# Antibody Fv design against a bacterial demethylase

Target demethylase: MNKSLSDDWRRHGQEKYLKGAKLIARDYNPYKPGWDHDHCAFCGDTFSMNEGDIKQGYSTIDSYYWICNQCYDDFKDEFEWQIEDMKE

Starting Fv, with heavy (HC) and light (LC) chains each numbered sequentially: VH: QVQLVQSGAEVKKPGSSVKVSCKASGYTFTDYDLSWVRQAPGQGLEYLGYIETYPDDPNYNEKFKGRVTITADKSTSTAYMELSSLRSEDTAVYYCARGLGGRMSYFEFTVWGQGTMVTVSS VL: DVVMTQSPLSLPVTLGQPASISCRSSQSLQYRDRNILFNWFQQRPGQSPRRLIYKVSNRASGVPDRFSGSGSGTDFTLKISRVEAEDVGVYYCMQYRGGPPTFGQGTKLEIK

Modelled complex:
Amino acid sequence: MNKSLSDDWRRHGQEKYLKGAKLIARDYNPYKPGWDHDHCAFCGDTFSMNEGDIKQGYSTIDSYYWICNQCYDDFKDEFEWQIEDMKE
Amino acid sequence: QVQLVQSGAEVKKPGSSVKVSCKASGYTFTDYDLSWVRQAPGQGLEYLGYIETYPDDPNYNEKFKGRVTITADKSTSTAYMELSSLRSEDTAVYYCARGLGGRMSYFEFTVWGQGTMVTVSS
Amino acid sequence: DVVMTQSPLSLPVTLGQPASISCRSSQSLQYRDRNILFNWFQQRPGQSPRRLIYKVSNRASGVPDRFSGSGSGTDFTLKISRVEAEDVGVYYCMQYRGGPPTFGQGTKLEIK
Repeated sequence: MNKSLSDDWRRHGQEKYLKGAKLIARDYNPYKPGWDHDHCAFCGDTFSMNEGDIKQGYSTIDSYYWICNQCYDDFKDEFEWQIEDMKE
Repeated sequence: QVQLVQSGAEVKKPGSSVKVSCKASGYTFTDYDLSWVRQAPGQGLEYLGYIETYPDDPNYNEKFKGRVTITADKSTSTAYMELSSLRSEDTAVYYCARGLGGRMSYFEFTVWGQGTMVTVSS
Repeated sequence: DVVMTQSPLSLPVTLGQPASISCRSSQSLQYRDRNILFNWFQQRPGQSPRRLIYKVSNRASGVPDRFSGSGSGTDFTLKISRVEAEDVGVYYCMQYRGGPPTFGQGTKLEIK
């Protein structure tokens, strides 16, 4: 285990709601009309349709939480995430 | 339009508790986090914590853990901050604030309530 | 907690002249990508704070282009190219990279 990850500044208690979660790898879409942006649940980087923001990453099934590619790679083993395929 | 309207000023004695309300309007209450920040007279800003209004999950600045309780009532679109064991140094204007984005936007502080003055004096 | 230290604490400025406010963090706010959660806020007399600059250099909606932000690592600067009367107030820097969000102690800008 990388010791630097155990002291990582991105940790804010996310295990309470993200450990064991099922995630979808997908393009960012706003939750509903008029939704401005979301943030990565770990590093806080911005997902939006605006130029320069993140356009692809991972979300929970209900699109409530978003996780950028880097934070997914860094935390996926610890959080035991499983990727769901979008069927149909 | 998004509005955050707070309860009125309070005068409290040391050792008591205060509960400040923050009524939200102009948006779907359960879609956004709400944060609390205070400002002592003539001083800077200090973060207290935030709440995910759904699933009703508060997060606190460790400095205040044990004395601050943040709650939300989705039926009235109102968040509450309660501070216990009050001391004179808790005298401050207390603000609620909301970010512009969705989850993990508690640090943005883009929409602010009008503030609630809490005075702690003997 | 990350300590944010502003300089100067009091900044009297002649109308129309430039102003510059510095903010230093007790630890680097630099992370692997270039997105640093560092903001500037303005609080006009008698008002709630408002967000002025986010992610170091991006102006919030409605903020005039005479305001600009820059910096990296531990050193950040807010500049006003030409101070106007409406700019009177207290300016706060803030970080959200290490622990809870923390603010600088504030810089009071006044017209002299």

All structures and binding effects described here are computed rather than measured.

## Design 1: HC D31F + D57S + M104G + S105G

Engineered into the starting template, these mutations sharply loosen predicted binding. In the template, HC D31 and D57 form salt bridges with target K32 and K16, respectively, and HC M104 rests against target A41. The variant cannot be placed reliably. Lost charge pairing and a more flexible CDR-H3 are plausible causes.

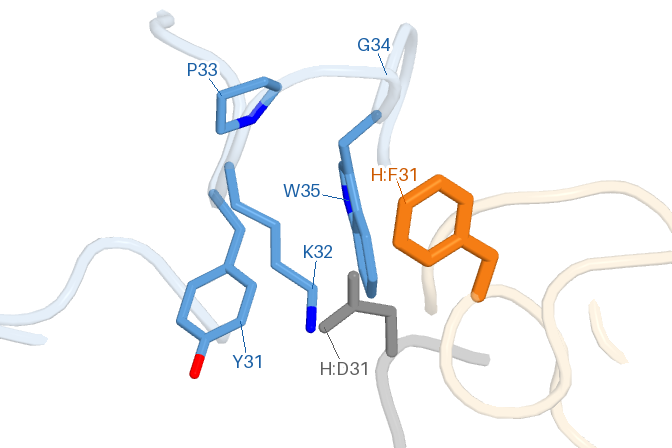
HC D31F near target K32 and W35, with the old side chain gray, the new one orange and target residues blue. Here and below, any dashes link polar atoms that lie close in one sampled model; only those that persist from model to model count as bonds in the text.

## Design 2: HC D57N + LC Y31F + I36L + P101A

Predicted binding under these mutations is preserved. HC N57 gives up the salt bridge to target K16. LC F31 still packs against target W9 and C43 but, lacking a hydroxyl, meets R10 without a hydrogen bond. LC L36 gains contact with target D45, while LC position 101 stays off the interface. Losses and gains may cancel, and the template stays.

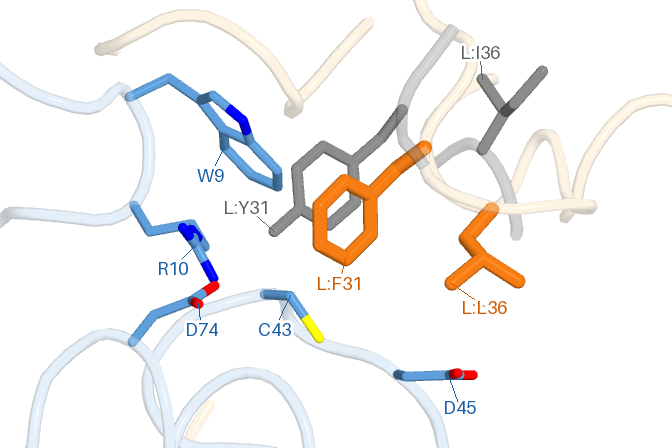
LC Y31F + I36L beside target W9, R10, C43 and D45.

## Design 3: HC G101Q + M104L + E108H

The verdict on this combination is greatly reduced predicted binding. HC Q101 reaches target W35 and D36, and HC L104 lies against target H12 and A41. However, HC E108's hydrogen bonds to target H37 and H39 disappear, as does HC G102's backbone bond to H37. Weaker engagement of these histidines may outweigh the new packing.

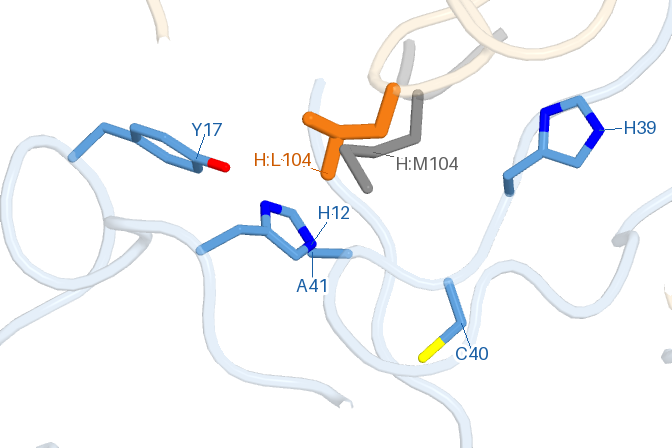
HC M104L near target H12, H39 and A41.

## Design 4: HC D31P

The HC D31P variant's modelled grip is looser than before. Proline contacts target Y31, W35 and Y64 but cannot form aspartate's salt bridge with K32. Meanwhile, HC G102 trades its bond to target H37 for one to Y64, and HC R103 lets go of Y64. The lost charge, this rearrangement or both could be responsible.

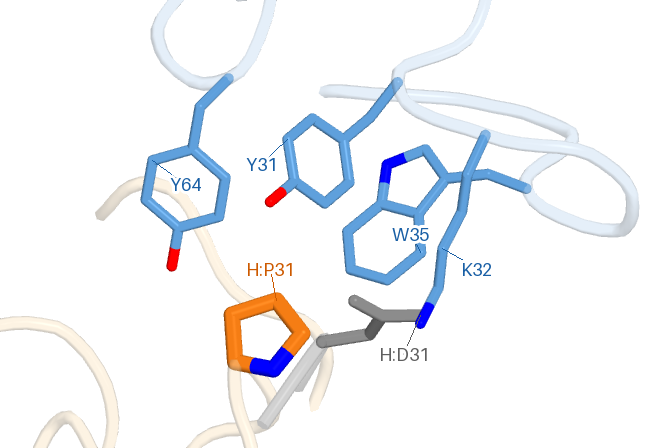
HC D31P among target Y31, K32, W35 and Y64.

## Design 5: HC D31Y + L100Y + LC Y31D

Built into the template, these mutations severely loosen predicted binding and leave no dependable model of the complex. They remove the charge partner of target K32, enlarge the residue lying against target D36 and H37, and replace the ring on target W9 and C43 with a carboxylate. Any of these could contribute.

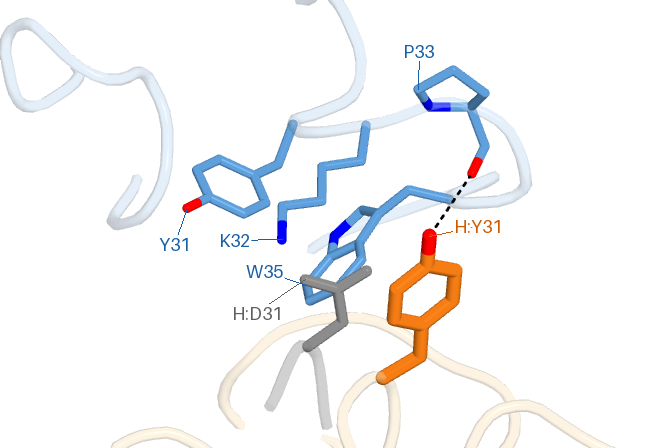
HC D31Y near target K32 and W35.

## Design 6: HC Y32M + P55F + LC Y96Q

Computed binding under these mutations is essentially preserved. HC M32 loses tyrosine's contact with target W35, while HC F55 packs against target Y65, which proline only grazes. LC Q96 drops a marginal contact with target H12. One aromatic contact may substitute for another, and none of the mutations is kept.

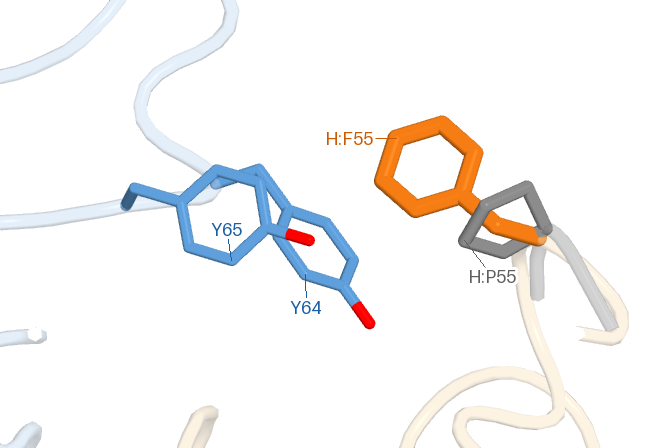
HC P55F beside target Y64 and Y65.

## Design 7: HC G101Y

The verdict on HC G101Y is much weaker predicted binding. Tyrosine retains the backbone hydrogen bond to target H37 and adds packing on D36, and other CDR-H3 residues gain contacts too. The contacts therefore do not explain the drop. The loop may need glycine's small size or backbone freedom.

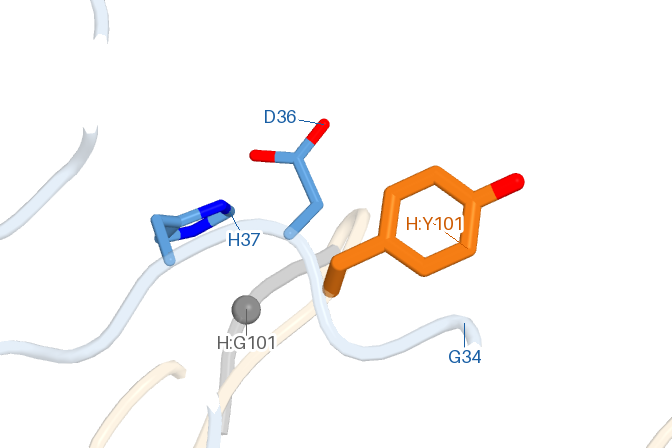
HC G101Y near target G34, D36 and H37.

## Design 8: HC M104W + LC K55H + R97L

This variant's predicted grip is far looser, and its placement is uncertain. In the template, LC K55 pairs with target D45 and D53, a role that a shorter, mostly neutral histidine is unlikely to fill. HC W104 may also crowd target A41, and LC L97 may not reproduce arginine's packing on target W9.

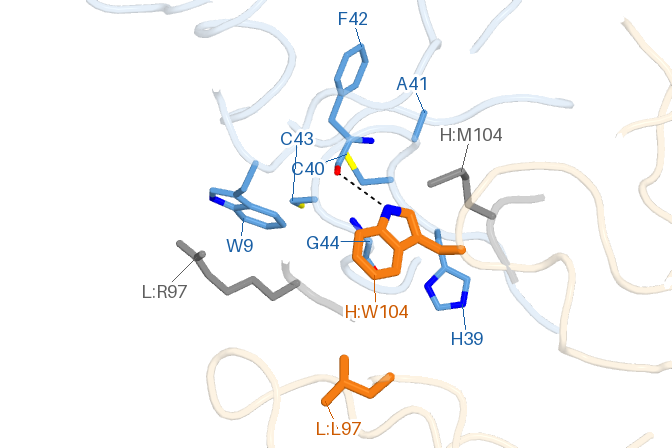
HC M104W + LC R97L near target W9, H39 and A41.

## Design 9: HC T28F + Y32L + L100N + F107N

Introduced into the template, these mutations loosen predicted binding. HC F28 loses threonine's hydrogen bond to target K32. HC L32 only brushes target W35, HC N100 hardly reaches target D36 and H37, and HC N107 leaves target H39. New light-chain contacts around target G44 and D45 apparently cannot replace this packing.

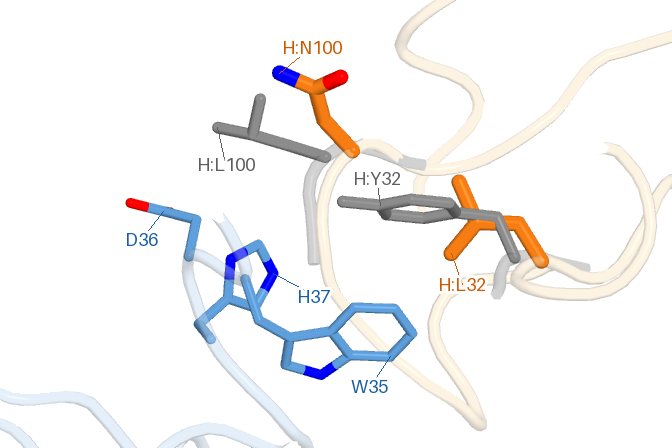
HC Y32L + L100N beside target W35, D36 and H37.

## Design 10: LC L37Y

Predicted binding under LC L37Y is improved. Leucine scarcely reaches target C43, whereas tyrosine packs against W9 and C43 and hydrogen-bonds to the C43 backbone. A longer aromatic side chain with a polar tip seems to suit this patch, where nonpolar surface adjoins accessible backbone. This design becomes the template.

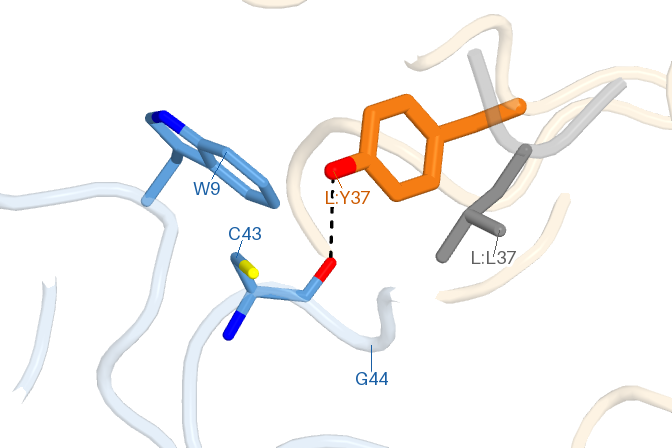
LC L37Y beside target W9, C43 and G44.

## Design 11: HC M104G

The verdict on HC M104G is sharply reduced predicted binding. Methionine lies against target H12 and A41, while glycine only skims H39, and HC L100 also loses contact with target D36. In this template, nothing appears to compensate for the missing side chain.

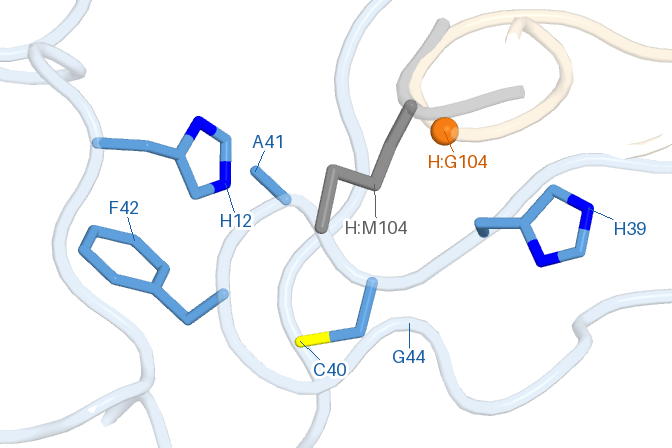
HC M104G near target H12, H39 and A41.

## Design 12: HC D31Y + LC Y31S + N35K

This variant's computed grip is much looser, with no trustworthy bound arrangement. HC Y31 cannot form the salt bridge to target K32, and LC S31 lacks the ring that covers target W9 and C43. LC N35K replaces a hydrogen-bond partner of target D45, and any attraction between lysine and that aspartate seems insufficient to rescue the combination.

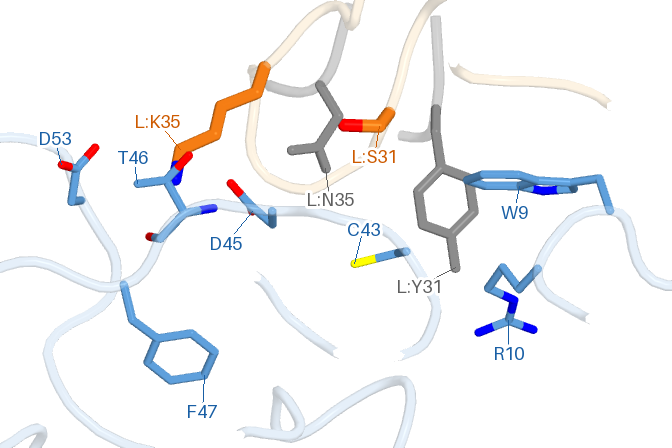
LC Y31S + N35K laid onto the template's pose, near target W9, R10, C43 and D45.

## Design 13: HC Y54R + D57N + LC I36L

Engineered into the template, these mutations tighten predicted binding. HC Y54 has no stable contact, but the long arginine hydrogen-bonds to target Y31 and lies against Y64. HC N57 again forfeits the salt bridge to target K16, and LC L36 again meets target D45. The HC R103 backbone also gains hydrogen bonds to target D38 and H39.

HC D57N and LC I36L both occur in the neutral design 2, which hints at a role for Y54R, but no design isolates it. All three enter the template.

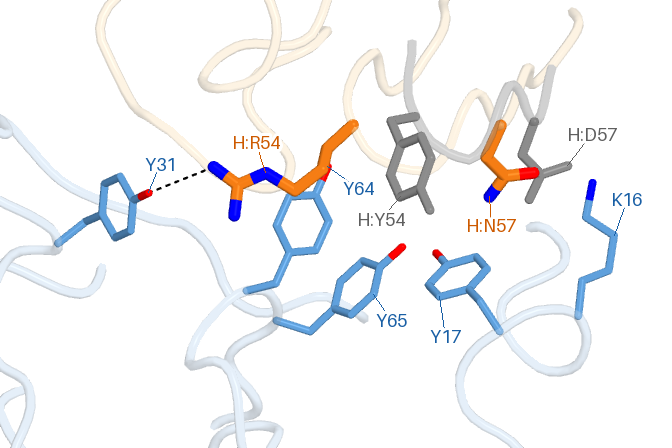
HC Y54R + D57N near target K16, Y17, Y31 and Y64.

## Design 14: HC M104G + LC Y31F + P100S + P101A

Predicted binding under these mutations is improved, and all four are carried forward. HC G104 gives up methionine's packing on target H39 and A41 and its backbone bond to H39. LC F31 keeps a ring against target W9, R10 and C43, while LC positions 100 and 101 make no lasting contact before or after.

Elsewhere, HC D31, Y50 and E52 gain hydrogen bonds to target Y64, H12 and Y17, respectively, as HC E52 leaves target Y65 and HC P55 leaves target Y64. Given design 11, the effect of M104G appears to depend on context. The newer template or the removal of the CDR-L3 prolines may let the loops settle differently.

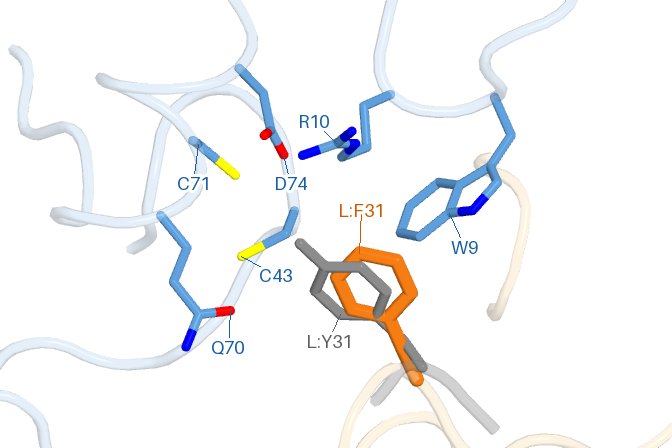
LC Y31F beside target W9, R10 and C43.

## Design 15: HC L100Y + Y106D + LC F31L + R32K

The verdict on this set is reduced predicted binding. HC Y100 shifts packing from target D36 to W35, and HC D106 contacts target H39 instead of bonding to H12. LC L31 keeps only target W9. LC K32, despite retaining the charge, loses arginine's bonds to target Q70 and D74. CDR-H3 also loses backbone pairing with target H37 and H39, so the cost may be spread across both chains.

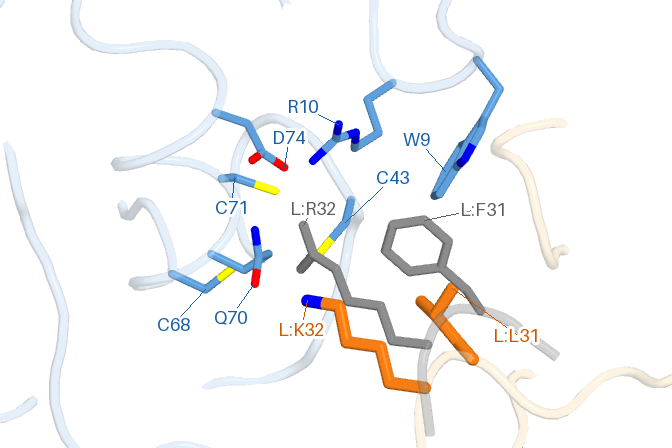
LC F31L + R32K near target W9, R10, Q70 and D74.

## Design 16: HC Y32F

The HC Y32F variant's predicted grip is about as tight as before. Phenylalanine rests against target W35 as tyrosine does, suggesting that the hydroxyl adds little. The template keeps tyrosine.

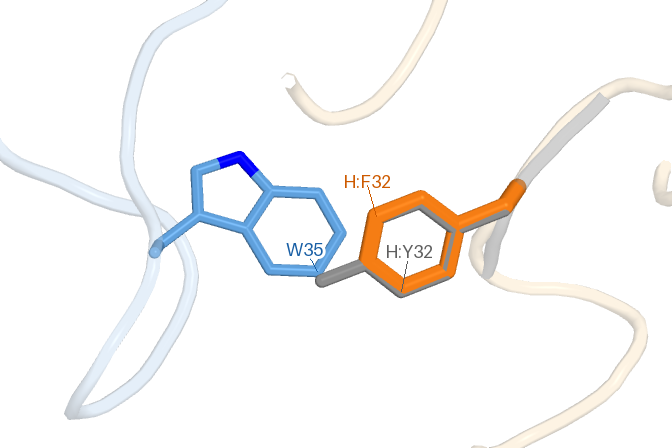
HC Y32F beside target W35.

## The final design

Design 14 is the best overall, with predicted binding far better than the start and a confidently modelled interface. It carries HC Y54R + D57N + M104G and LC Y31F + I36L + L37Y + P100S + P101A.

Final sequence: VH: QVQLVQSGAEVKKPGSSVKVSCKASGYTFTDYDLSWVRQAPGQGLEYLGYIETRPDNPNYNEKFKGRVTITADKSTSTAYMELSSLRSEDTAVYYCARGLGGRGSYFEFTVWGQGTMVTVSS VL: DVVMTQSPLSLPVTLGQPASISCRSSQSLQFRDRNLYFNWFQQRPGQSPRRLIYKVSNRASGVPDRFSGSGSGTDFTLKISRVEAEDVGVYYCMQYRGGSATFGQGTKLEIK

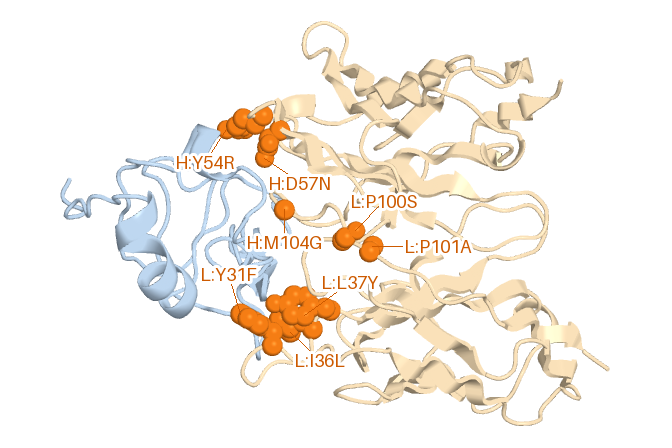
The final complex, with the target pale blue, the binder pale orange and side chains that differ from the start as orange spheres.

## What this target wants from a binder

The predictions favor aromatic rings at LC 31 and 37 against target W9 and C43, with LC L37Y the only gain isolated. They also favor keeping basic LC R32 and K55 opposite target D74 and D53, and acidic HC D31 opposite target K32. HC R54 appears to suit target Y31 and Y64, while the salt bridge to target K16 looks dispensable.

Around target H37 and H39, the favored CDR-H3 pairs its backbone through HC G102 and R103, with leucine at HC 100, glycine at 101 and glutamate at 108. Glycine at HC 104 is acceptable only in some backgrounds.

The predictions argue directly against HC D31P and G101Y. Less certainly, because the mutations come in groups, they disfavor losing the ring at LC 31 or the charge at LC 55 or HC 108. Extra contacts alone do not ensure tighter predicted binding.